# Fitting a Nanobody to a Greasy Patch with a Charged Rim

How does a binder grip a surface that is mostly oily but edged with charge? That is the problem posed by this site on a bacterial bifunctional hydroxymethylpyrimidine kinase/phosphomethylpyrimidine kinase, an enzyme of vitamin B1 synthesis. Ile9, Leu64, Ala68, Val76, Ile78 and Met80 offer the target's hydrophobic surface. Arg61 and Asp65 add opposite charges on a helix, and Ile73 and Asp74 sit in a loop. Oily side chains must fit closely here, and polar ones need partners.

Target sequence: MSTIVTLSIAGSDPSGGAGIQADLKTFSALGAYGTAAITALTSQNTLGVTGVHPVAPEVVRQQLDTLADDVRIDAVKIGM

The binder is a nanobody, numbered sequentially along its chain.

Starting design: EVQLVESGGGLVQAGGSLRLSCVASGIGSSLVFMAWYRQPPGNERDWVATIVVNVLFYADSVKGRFTVSRDNAKNTLYLQMNSLEPEDTATYYCWDPLDEIWGQGTLVTVSS

Predicted structure:
């Protein structure tokens, strides 16, 4: 298997148009195995954003450290 | 709290090599997402390199000459600088993008 493993470091966009949602859709469409580390939660739709809740730096670091313990990443997209 | 301390800077002739170190300390510190920047005299800080998990990115101006590595046992990030040019003269900083913390910097002077 030569599946490319990708990582998105970005906010969560519940509308699916941006953030980790859009990135994971793109990775899957390109045949990659997508992973994510979430930097913020947003409340948004196609028209606007009504809320932003940042994830604490230590929690983002914990997501990355945990992933890195057993997953080799081939490419990264940073959307912070 | 996370702290970053750079070392290894100094005076070197053009064509020479130096290895910079950045030791991270503090509760929860890790090198999973780190960067190197440099600030030439009288200029703004310029991005040099980034490491995210096991993926490395380099500025075009340093590709092939500079290499980032890390030693997780020592919690130390390295910047190996080869084929140095006078234009590489700068104060070099390590950067923690998650905590938004800079080190104090280490001066590299490249003479012709």
């Amino acid at each position: 298997m030569s599946t490319i493993v990708t990582l998105s470091i970005a906010g969560s966009d519940p509308s699916g148009g941006a953030g980790i949602q859009a990135d994971l859709k793109t990775f899957s469409a390109l045949g990659a195995y997508g992973t994510a580390a979430i930097t913020a939660l947003t409340s948004q739709n196609t028209l606007g954003v009504t809320g932003v809740h940042p994830v604490a730096p230590e929690v983002v670091r914990q997501q990355l450290d945990t992933l890195a313990d057993d997953v080799r990443i081939d490419a990264v997209k940073i959307g912070m | 709290e996370v702290q970053l301390v750079e070392s290894g800077g100094g005076l070197v002739q053009a064509g020479g090599s130096l290895r910079l170190s950045c030791v991270a300390s503090g509760i929860g510190s890790s090198l999973v997402f780190m960067a190197w920047y440099r600030q030439p005299p009288g200029n703004e800080r310029d991005w040099v390199a980034t490491i995210v998990v096991n993926v490395l990115f380099y500025a075009d101006s340093v590709k092939g000459r500079f290499t980032v590595s890390r030693d997780n046992a020592k919690n130390t990030l390295y910047l190996q600088m080869n084929s140095l040019e006078p234009e590489d003269t700068a104060t070099y900083y390590c950067w923690d993008p998650l905590d938004e913390i800079w080190g104090q910097g280490t001066l590299v002077t490249v003479s012709s």

Its first loop (CDR1) places Phe33 against Ile9, Leu64, Ile78 and Met80 of the target, while Ser30 hydrogen-bonds to Asp65. The second loop (CDR2) lays valines along Ala68, Ile73 and Val76. In the third (CDR3), Leu98 packs against Val60, Arg61 and Met80, and Asp96 and Asp99 both form salt bridges with Arg61.

Structures and binding outcomes alike are computed from modelled interfaces, not measured. Each candidate is compared with the incumbent, the best design so far.

## 1. Val55→Tyr

This CDR2 mutation is predicted to impair binding severely, so the incumbent stays. Val55 packs against the target's Ile73, Asp74 and Val76; with Tyr55, the model finds no placement it trusts. The likely problem is bulk: a large aromatic ring replaces a small side chain in a close contact.

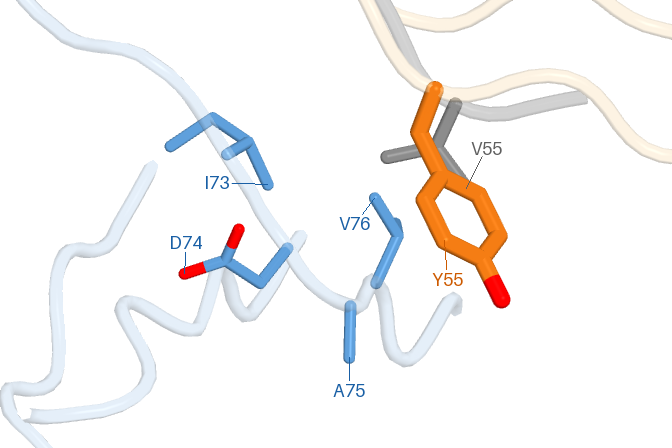
Val55→Tyr beside the target's Ile73, Asp74, Ala75 and Val76, with the old side chain gray, the new one orange and target residues blue. Throughout, dashed lines are the polar contacts of just the one model drawn; the description keeps to bonds found in a majority of the models.

## 2. Val55→Ile

Predicted binding is weaker than the incumbent's, which is kept. Ile55 touches the same three target residues as Val55: Ile73, Asp74 and Val76. The contact list therefore doesn't explain the drop, though even one extra carbon may strain a snug fit.

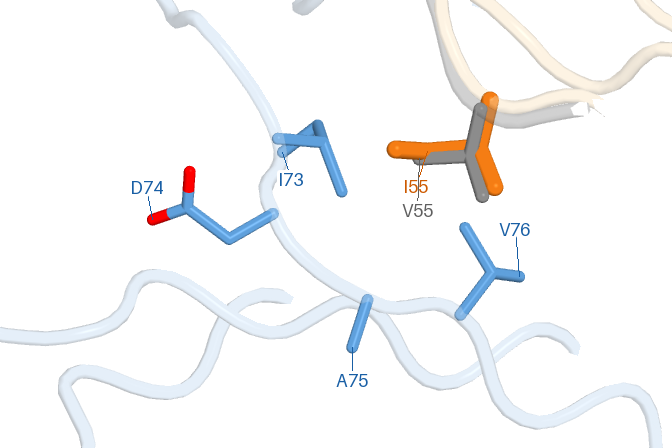
Val55→Ile beside the target's Ile73, Asp74, Ala75 and Val76.

## 3. Val52→Leu, Val53→Phe and Asn54→Ile

With these three neighboring CDR2 mutations, the candidate scores far below the incumbent, which remains in place. Before the change, Val52 packs on the target's Val76, Val53 on Ala68 and Ile73, and Asn54 hydrogen-bonds to the backbone of Ile73. Afterward the predicted pose is unreliable. Added bulk and a lost polar group are both plausible causes, but the trio can't separate them.

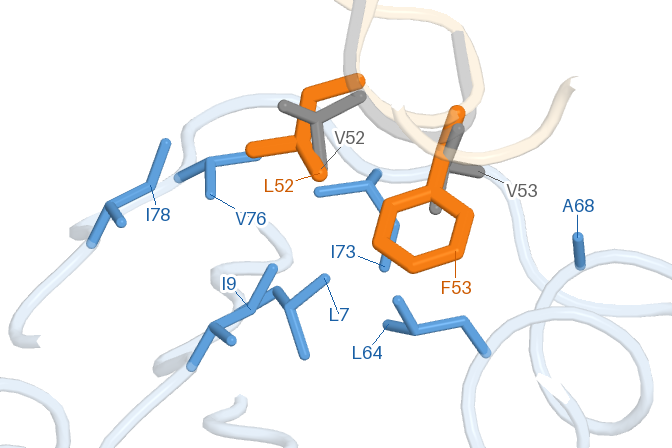
Val52→Leu and Val53→Phe, laid onto the earlier design's pose near the target's Ile9, Leu64, Ala68, Ile73 and Val76.

## 4. Ser30→Asp, Val53→Ile and Pro97→Trp

Together these mutations are predicted to impair binding, and the incumbent holds. Ser30 had hydrogen-bonded to the target's Asp65; Asp30 instead brings a second negative charge close to it, a probable source of repulsion. Ile53 trades contact with Ile73 for Leu64 while keeping Ala68, and residue 97 has only a marginal contact with Met80 either way. The combined test leaves each mutation's share unknown.

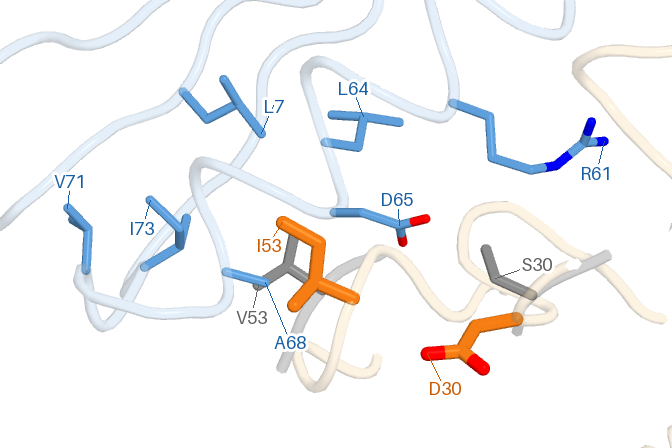
Ser30→Asp and Val53→Ile near the target's Arg61, Leu64, Asp65, Ala68 and Ile73.

## 5. Ser29→Asp, Val55→Ile and Pro97→Asn

This candidate's predicted binding is far weaker, leaving the incumbent unchanged. Val55 is the main contact among the three, packing on the target's Ile73, Asp74 and Val76, while Ser29 and Pro97 only graze Arg61 and Met80. The new model has no dependable pose. Val55→Ile alone gave a smaller loss, so the combination does more harm, for reasons the contacts don't reveal.

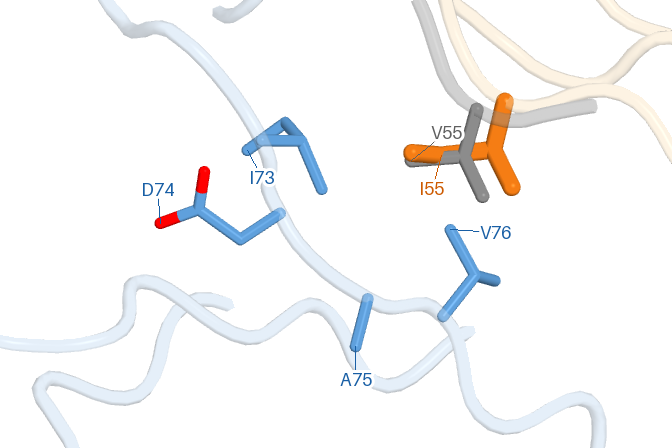
Val55→Ile beside the target's Ile73, Asp74, Ala75 and Val76.

## 6. Val32→Asp, Phe33→Tyr and Asp99→Asn

The candidate falls far below the incumbent in predicted binding and is set aside. Val32 had packed on the target's Leu64 and Asp65, Phe33 had filled the oily patch, and Asp99 had paired with Arg61. None of these contacts can be placed reliably now. The set puts an acid near Asp65 and removes one facing Arg61, so poorer charge matching may contribute.

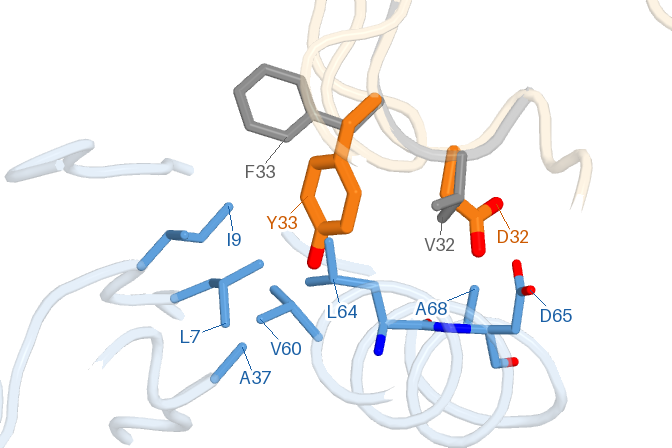
Val32→Asp and Phe33→Tyr, laid onto the earlier design's pose near the target's Ile9, Val60, Leu64 and Asp65.

## 7. Val55→Thr, Asp96→Leu and Asp99→Phe

Binding is predicted to be far weaker with this trio, and the incumbent stays. Both acids that form salt bridges with the target's Arg61 disappear at once, while Val55 becomes more polar against Ile73, Asp74 and Val76. The resulting pose is not credible to the model. Leaving Arg61 without an acidic partner is one possible reason, though the test can't assign blame.

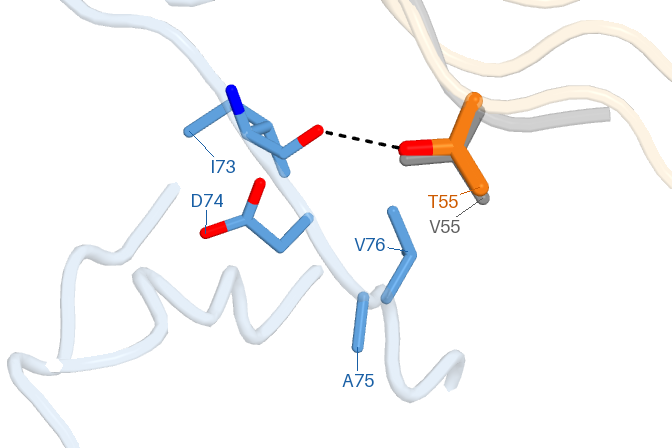
Val55→Thr beside the target's Ile73, Asp74, Ala75 and Val76.

## 8. Phe57→Met

Predicted binding is stronger, and this candidate becomes the incumbent. Phe57 packs on the target's Val76; Met57 makes only light contact with Val76 and Ile78. Fewer firm contacts don't explain a gain, but a flexible, unbranched side chain may be easier to accommodate at this edge of CDR2.

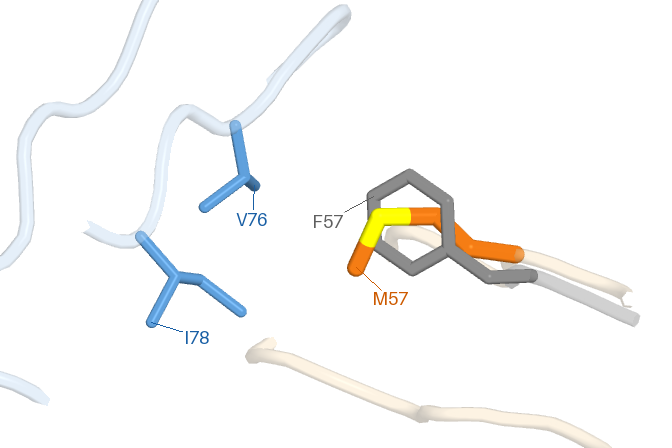
Phe57→Met beside the target's Val76 and Ile78.

## 9. Phe33→Val, Val55→Met and Leu98→Trp

Measured against the Met57 incumbent, this candidate is predicted to bind far more weakly and is not carried forward. Phe33 had covered the target's Ile9, Leu64, Ile78 and Met80, Val55 had packed on Ile73 and Val76, and Leu98 on Val60 and Arg61. The model now lacks a convincing pose. Side-chain size changes at three contact points, so a broad mismatch is likely, but no single culprit emerges.

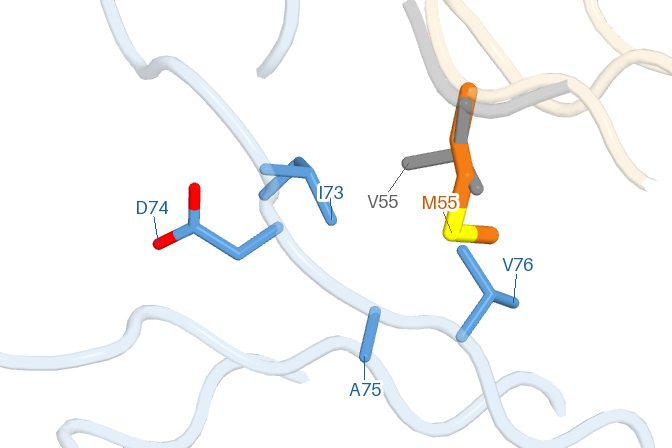
Val55→Met, laid onto the earlier design's pose beside the target's Ile73, Asp74, Ala75 and Val76.

## 10. Asp96→Leu

The mutation is predicted to improve binding, so Leu96 joins Met57 in the incumbent. Asp96 gives up its salt bridge with the target's Arg61, and Leu96 barely meets that residue. Ser29 now hydrogen-bonds to Arg61 and Val32 packs on it, while Phe33 loses Leu64 and Leu98 loses Arg61. Since Asp99 still pairs with Arg61, a second acid may simply be unnecessary.

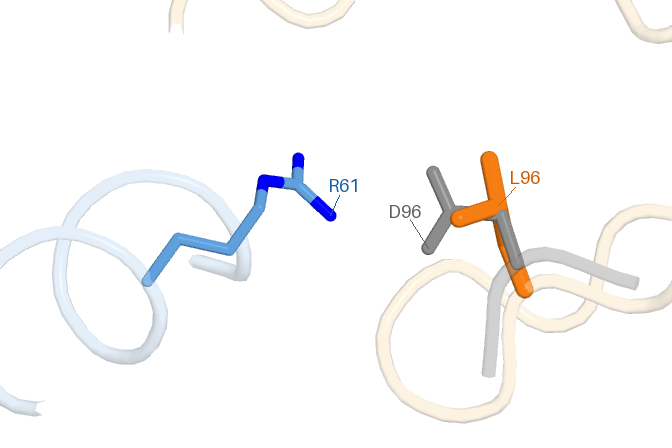
Asp96→Leu beside the target's Arg61.

## 11. Leu98→Phe

This candidate scores below the incumbent in predicted binding and goes no further. Leu98 packs on the target's Pro57, Val60 and Met80. Phe98 keeps all three and adds Ile9 and Thr39, while elsewhere Ser29 lets go of Arg61. More contacts with a worse result suggest that the larger ring fits less comfortably, although the contacts alone don't prove it.

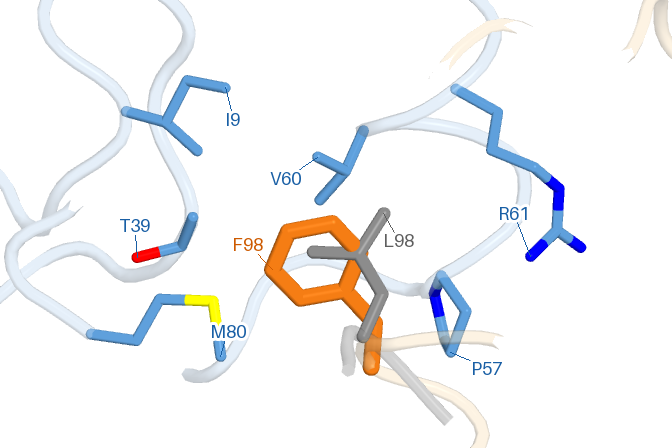
Leu98→Phe near the target's Ile9, Thr39, Pro57, Val60 and Met80.

## 12. Ser30→Leu, Val53→Leu and Asn54→Gln

With this trio, predicted binding is stronger, and all three mutations enter the incumbent. Ser30's hydrogen bond to the target's Asp65 gives way to Leu30 packing on Arg61 and Asp65. Leu53 keeps Val53's contacts with Leu64 and Ala68. Gln54 loses Asn54's hydrogen bond to the backbone of Ile73, and Ser29 releases Arg61. Greater hydrophobic coverage may outweigh the lost polar contacts, but the individual contributions are unresolved.

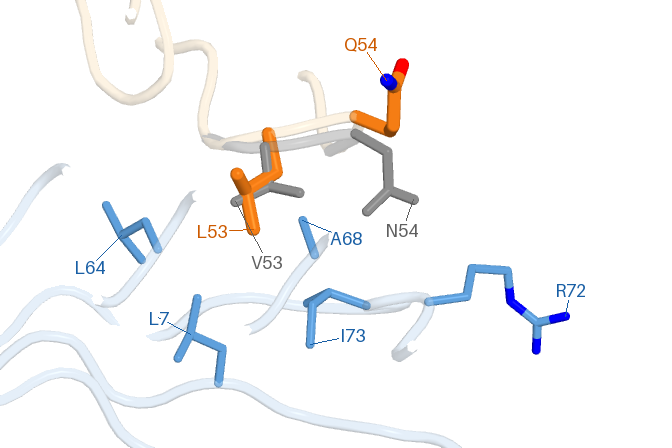
Val53→Leu and Asn54→Gln near the target's Leu64, Ala68, Arg72 and Ile73.

## 13. Val55→Tyr, Leu96→Met and Asp99→Ser

Predicted binding is far weaker, and the incumbent survives intact. Val55 had packed on the target's Ile73 and Val76, while Asp99 had touched Pro57 and held a salt bridge with Arg61; Leu96 contributed little contact. The altered interface has no trustworthy pose. Tyr55 was equally unfavorable by itself, and Ser99 also removes the charge facing Arg61.

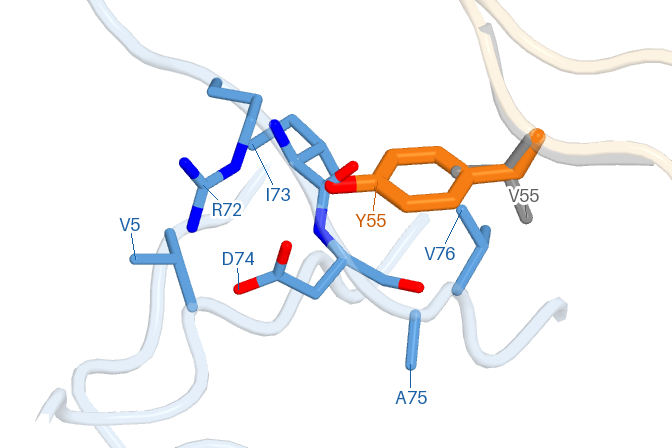
Val55→Tyr, laid onto the earlier design's pose near the target's Arg72, Ile73, Asp74 and Val76.

## 14. Ile27→Asn, Thr50→Phe and Leu53→Tyr

These mutations are predicted to impair binding by a large margin, so none is adopted. Ile27 had packed on the target's Arg61, but Asn27 finds no lasting contact. Phe50 gains packing on Ile78, whereas Tyr53 keeps Ala68 and loses Leu64. Leu30 also lets go of Asp65. The lost hydrophobic contacts may outweigh the gain, but the three effects remain entangled.

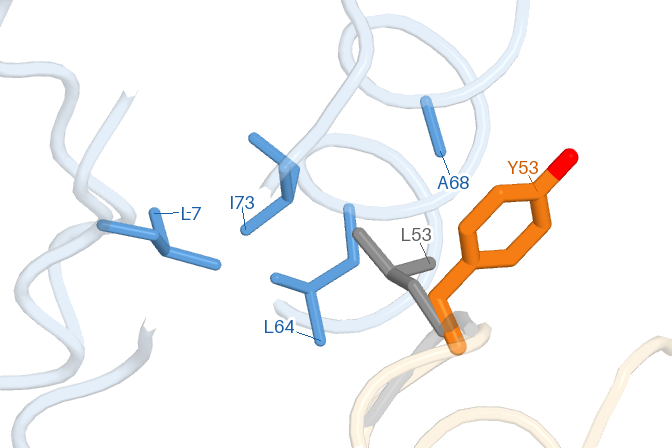
Leu53→Tyr near the target's Leu7, Leu64, Ala68 and Ile73.

## 15. Leu98→Arg

The candidate scores far below the incumbent in predicted binding, and Leu98 is retained. That leucine packs on the target's Pro57, Val60 and Met80; Arg98 yields no reliable pose. A long, charged side chain is a poor match for this largely hydrophobic contact, and it also brings positive charge into Arg61's neighborhood.

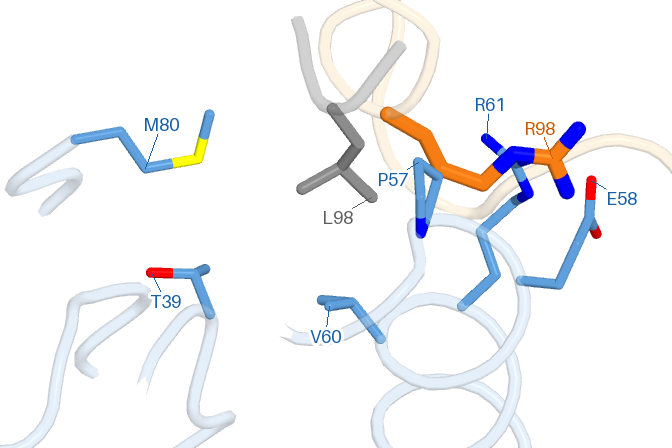
Leu98→Arg, laid onto the earlier design's pose near the target's Pro57, Glu58, Val60, Arg61 and Met80.

## 16. Leu30→His, Val55→Leu and Pro97→Arg

This combination's predicted binding is far weaker, and the incumbent is unchanged. Leu30 had packed on the target's Arg61 and Asp65, Val55 on Ile73 and Val76, and Pro97 had lightly touched Met80. The model can't place the new versions with confidence. Two mutations add polar or basic character and the third adds bulk, so the cause can't be isolated.

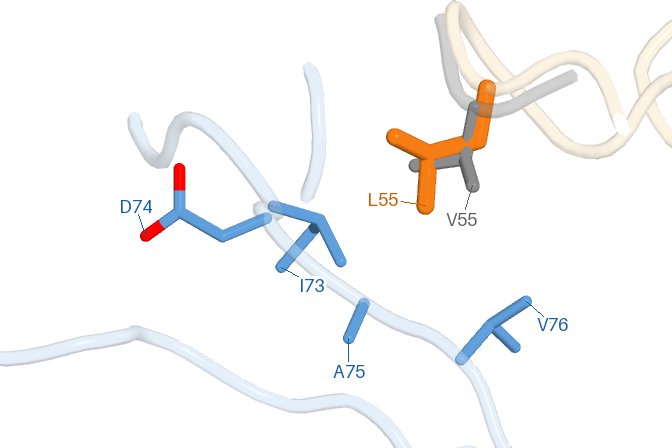
Val55→Leu beside the target's Ile73, Asp74, Ala75 and Val76.

## 17. Phe33→Leu

Binding is predicted to be far weaker, so Phe33 stays. The phenylalanine packs on the target's Ile9, Ile78 and Met80; Leu33 reaches the same residues only faintly, and neighboring Val52 loses Ile9. The smaller, non-aromatic side chain probably leaves the hydrophobic patch underfilled.

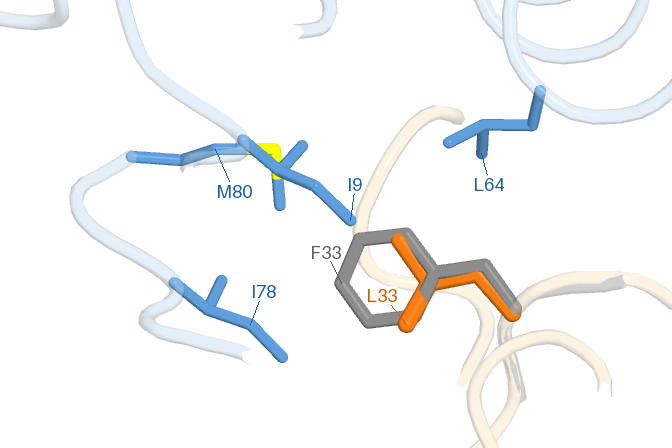
Phe33→Leu near the target's Ile9, Leu64, Ile78 and Met80.

## 18. Leu98→Ala

This mutation, too, leaves predicted binding far weaker, and the incumbent keeps Leu98. Ala98 still packs on the target's Pro57 and Val60 but loses Met80. Phe33 gains Leu64 and Met57 gains Val76, yet those contacts don't compensate. The short side chain likely leaves a gap.

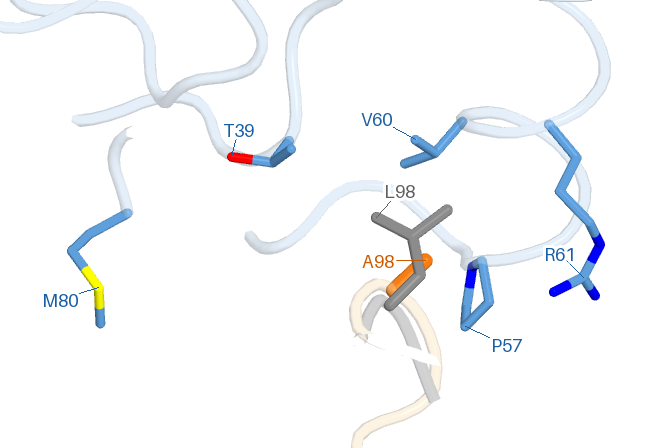
Leu98→Ala near the target's Pro57, Val60, Arg61 and Met80.

## The best design

The overall best is the candidate from section 12, carrying Ser30→Leu, Val53→Leu, Asn54→Gln, Phe57→Met and Asp96→Leu. Its predicted binding is far stronger than the starting design's.

Best design: EVQLVESGGGLVQAGGSLRLSCVASGIGSLLVFMAWYRQPPGNERDWVATIVLQVLMYADSVKGRFTVSRDNAKNTLYLQMNSLEPEDTATYYCWLPLDEIWGQGTLVTVSS

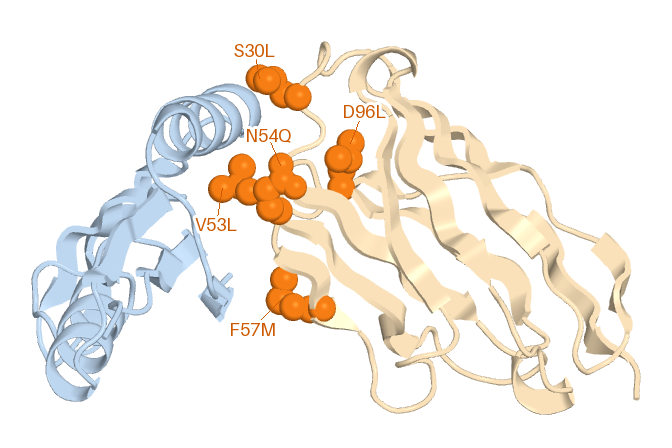
The whole complex, with the target pale blue, the binder pale orange and the side chains that differ from the start shown as orange spheres.

## What this target wants from a binder

The predictions favor a closely fitted hydrophobic interface with one well-placed acid. Phe33 anchors it against Ile9, Ile78 and Met80 of the target, and trimming it to leucine is costly. Leu98 suits Pro57, Val60 and Met80: alanine, phenylalanine and arginine each do worse alone. At position 55, valine is the safest choice beside Ile73 and Val76; isoleucine and tyrosine both lose alone, and threonine, methionine and leucine appear only in failed combinations.

Leucines at 30 and 53 are favored as part of a set, covering Arg61, Asp65, Leu64 and Ala68. Methionine at 57 and leucine at 96 help individually, even though their direct contacts are slight. Keeping Asp99 opposite Arg61 looks prudent, since every candidate without it fares far worse, but it is never tested alone.

The things to avoid are bulk at 55, charge at 98 and, more tentatively, extra acids near Asp65. A longer contact list is no guarantee of stronger predicted binding; fit matters too.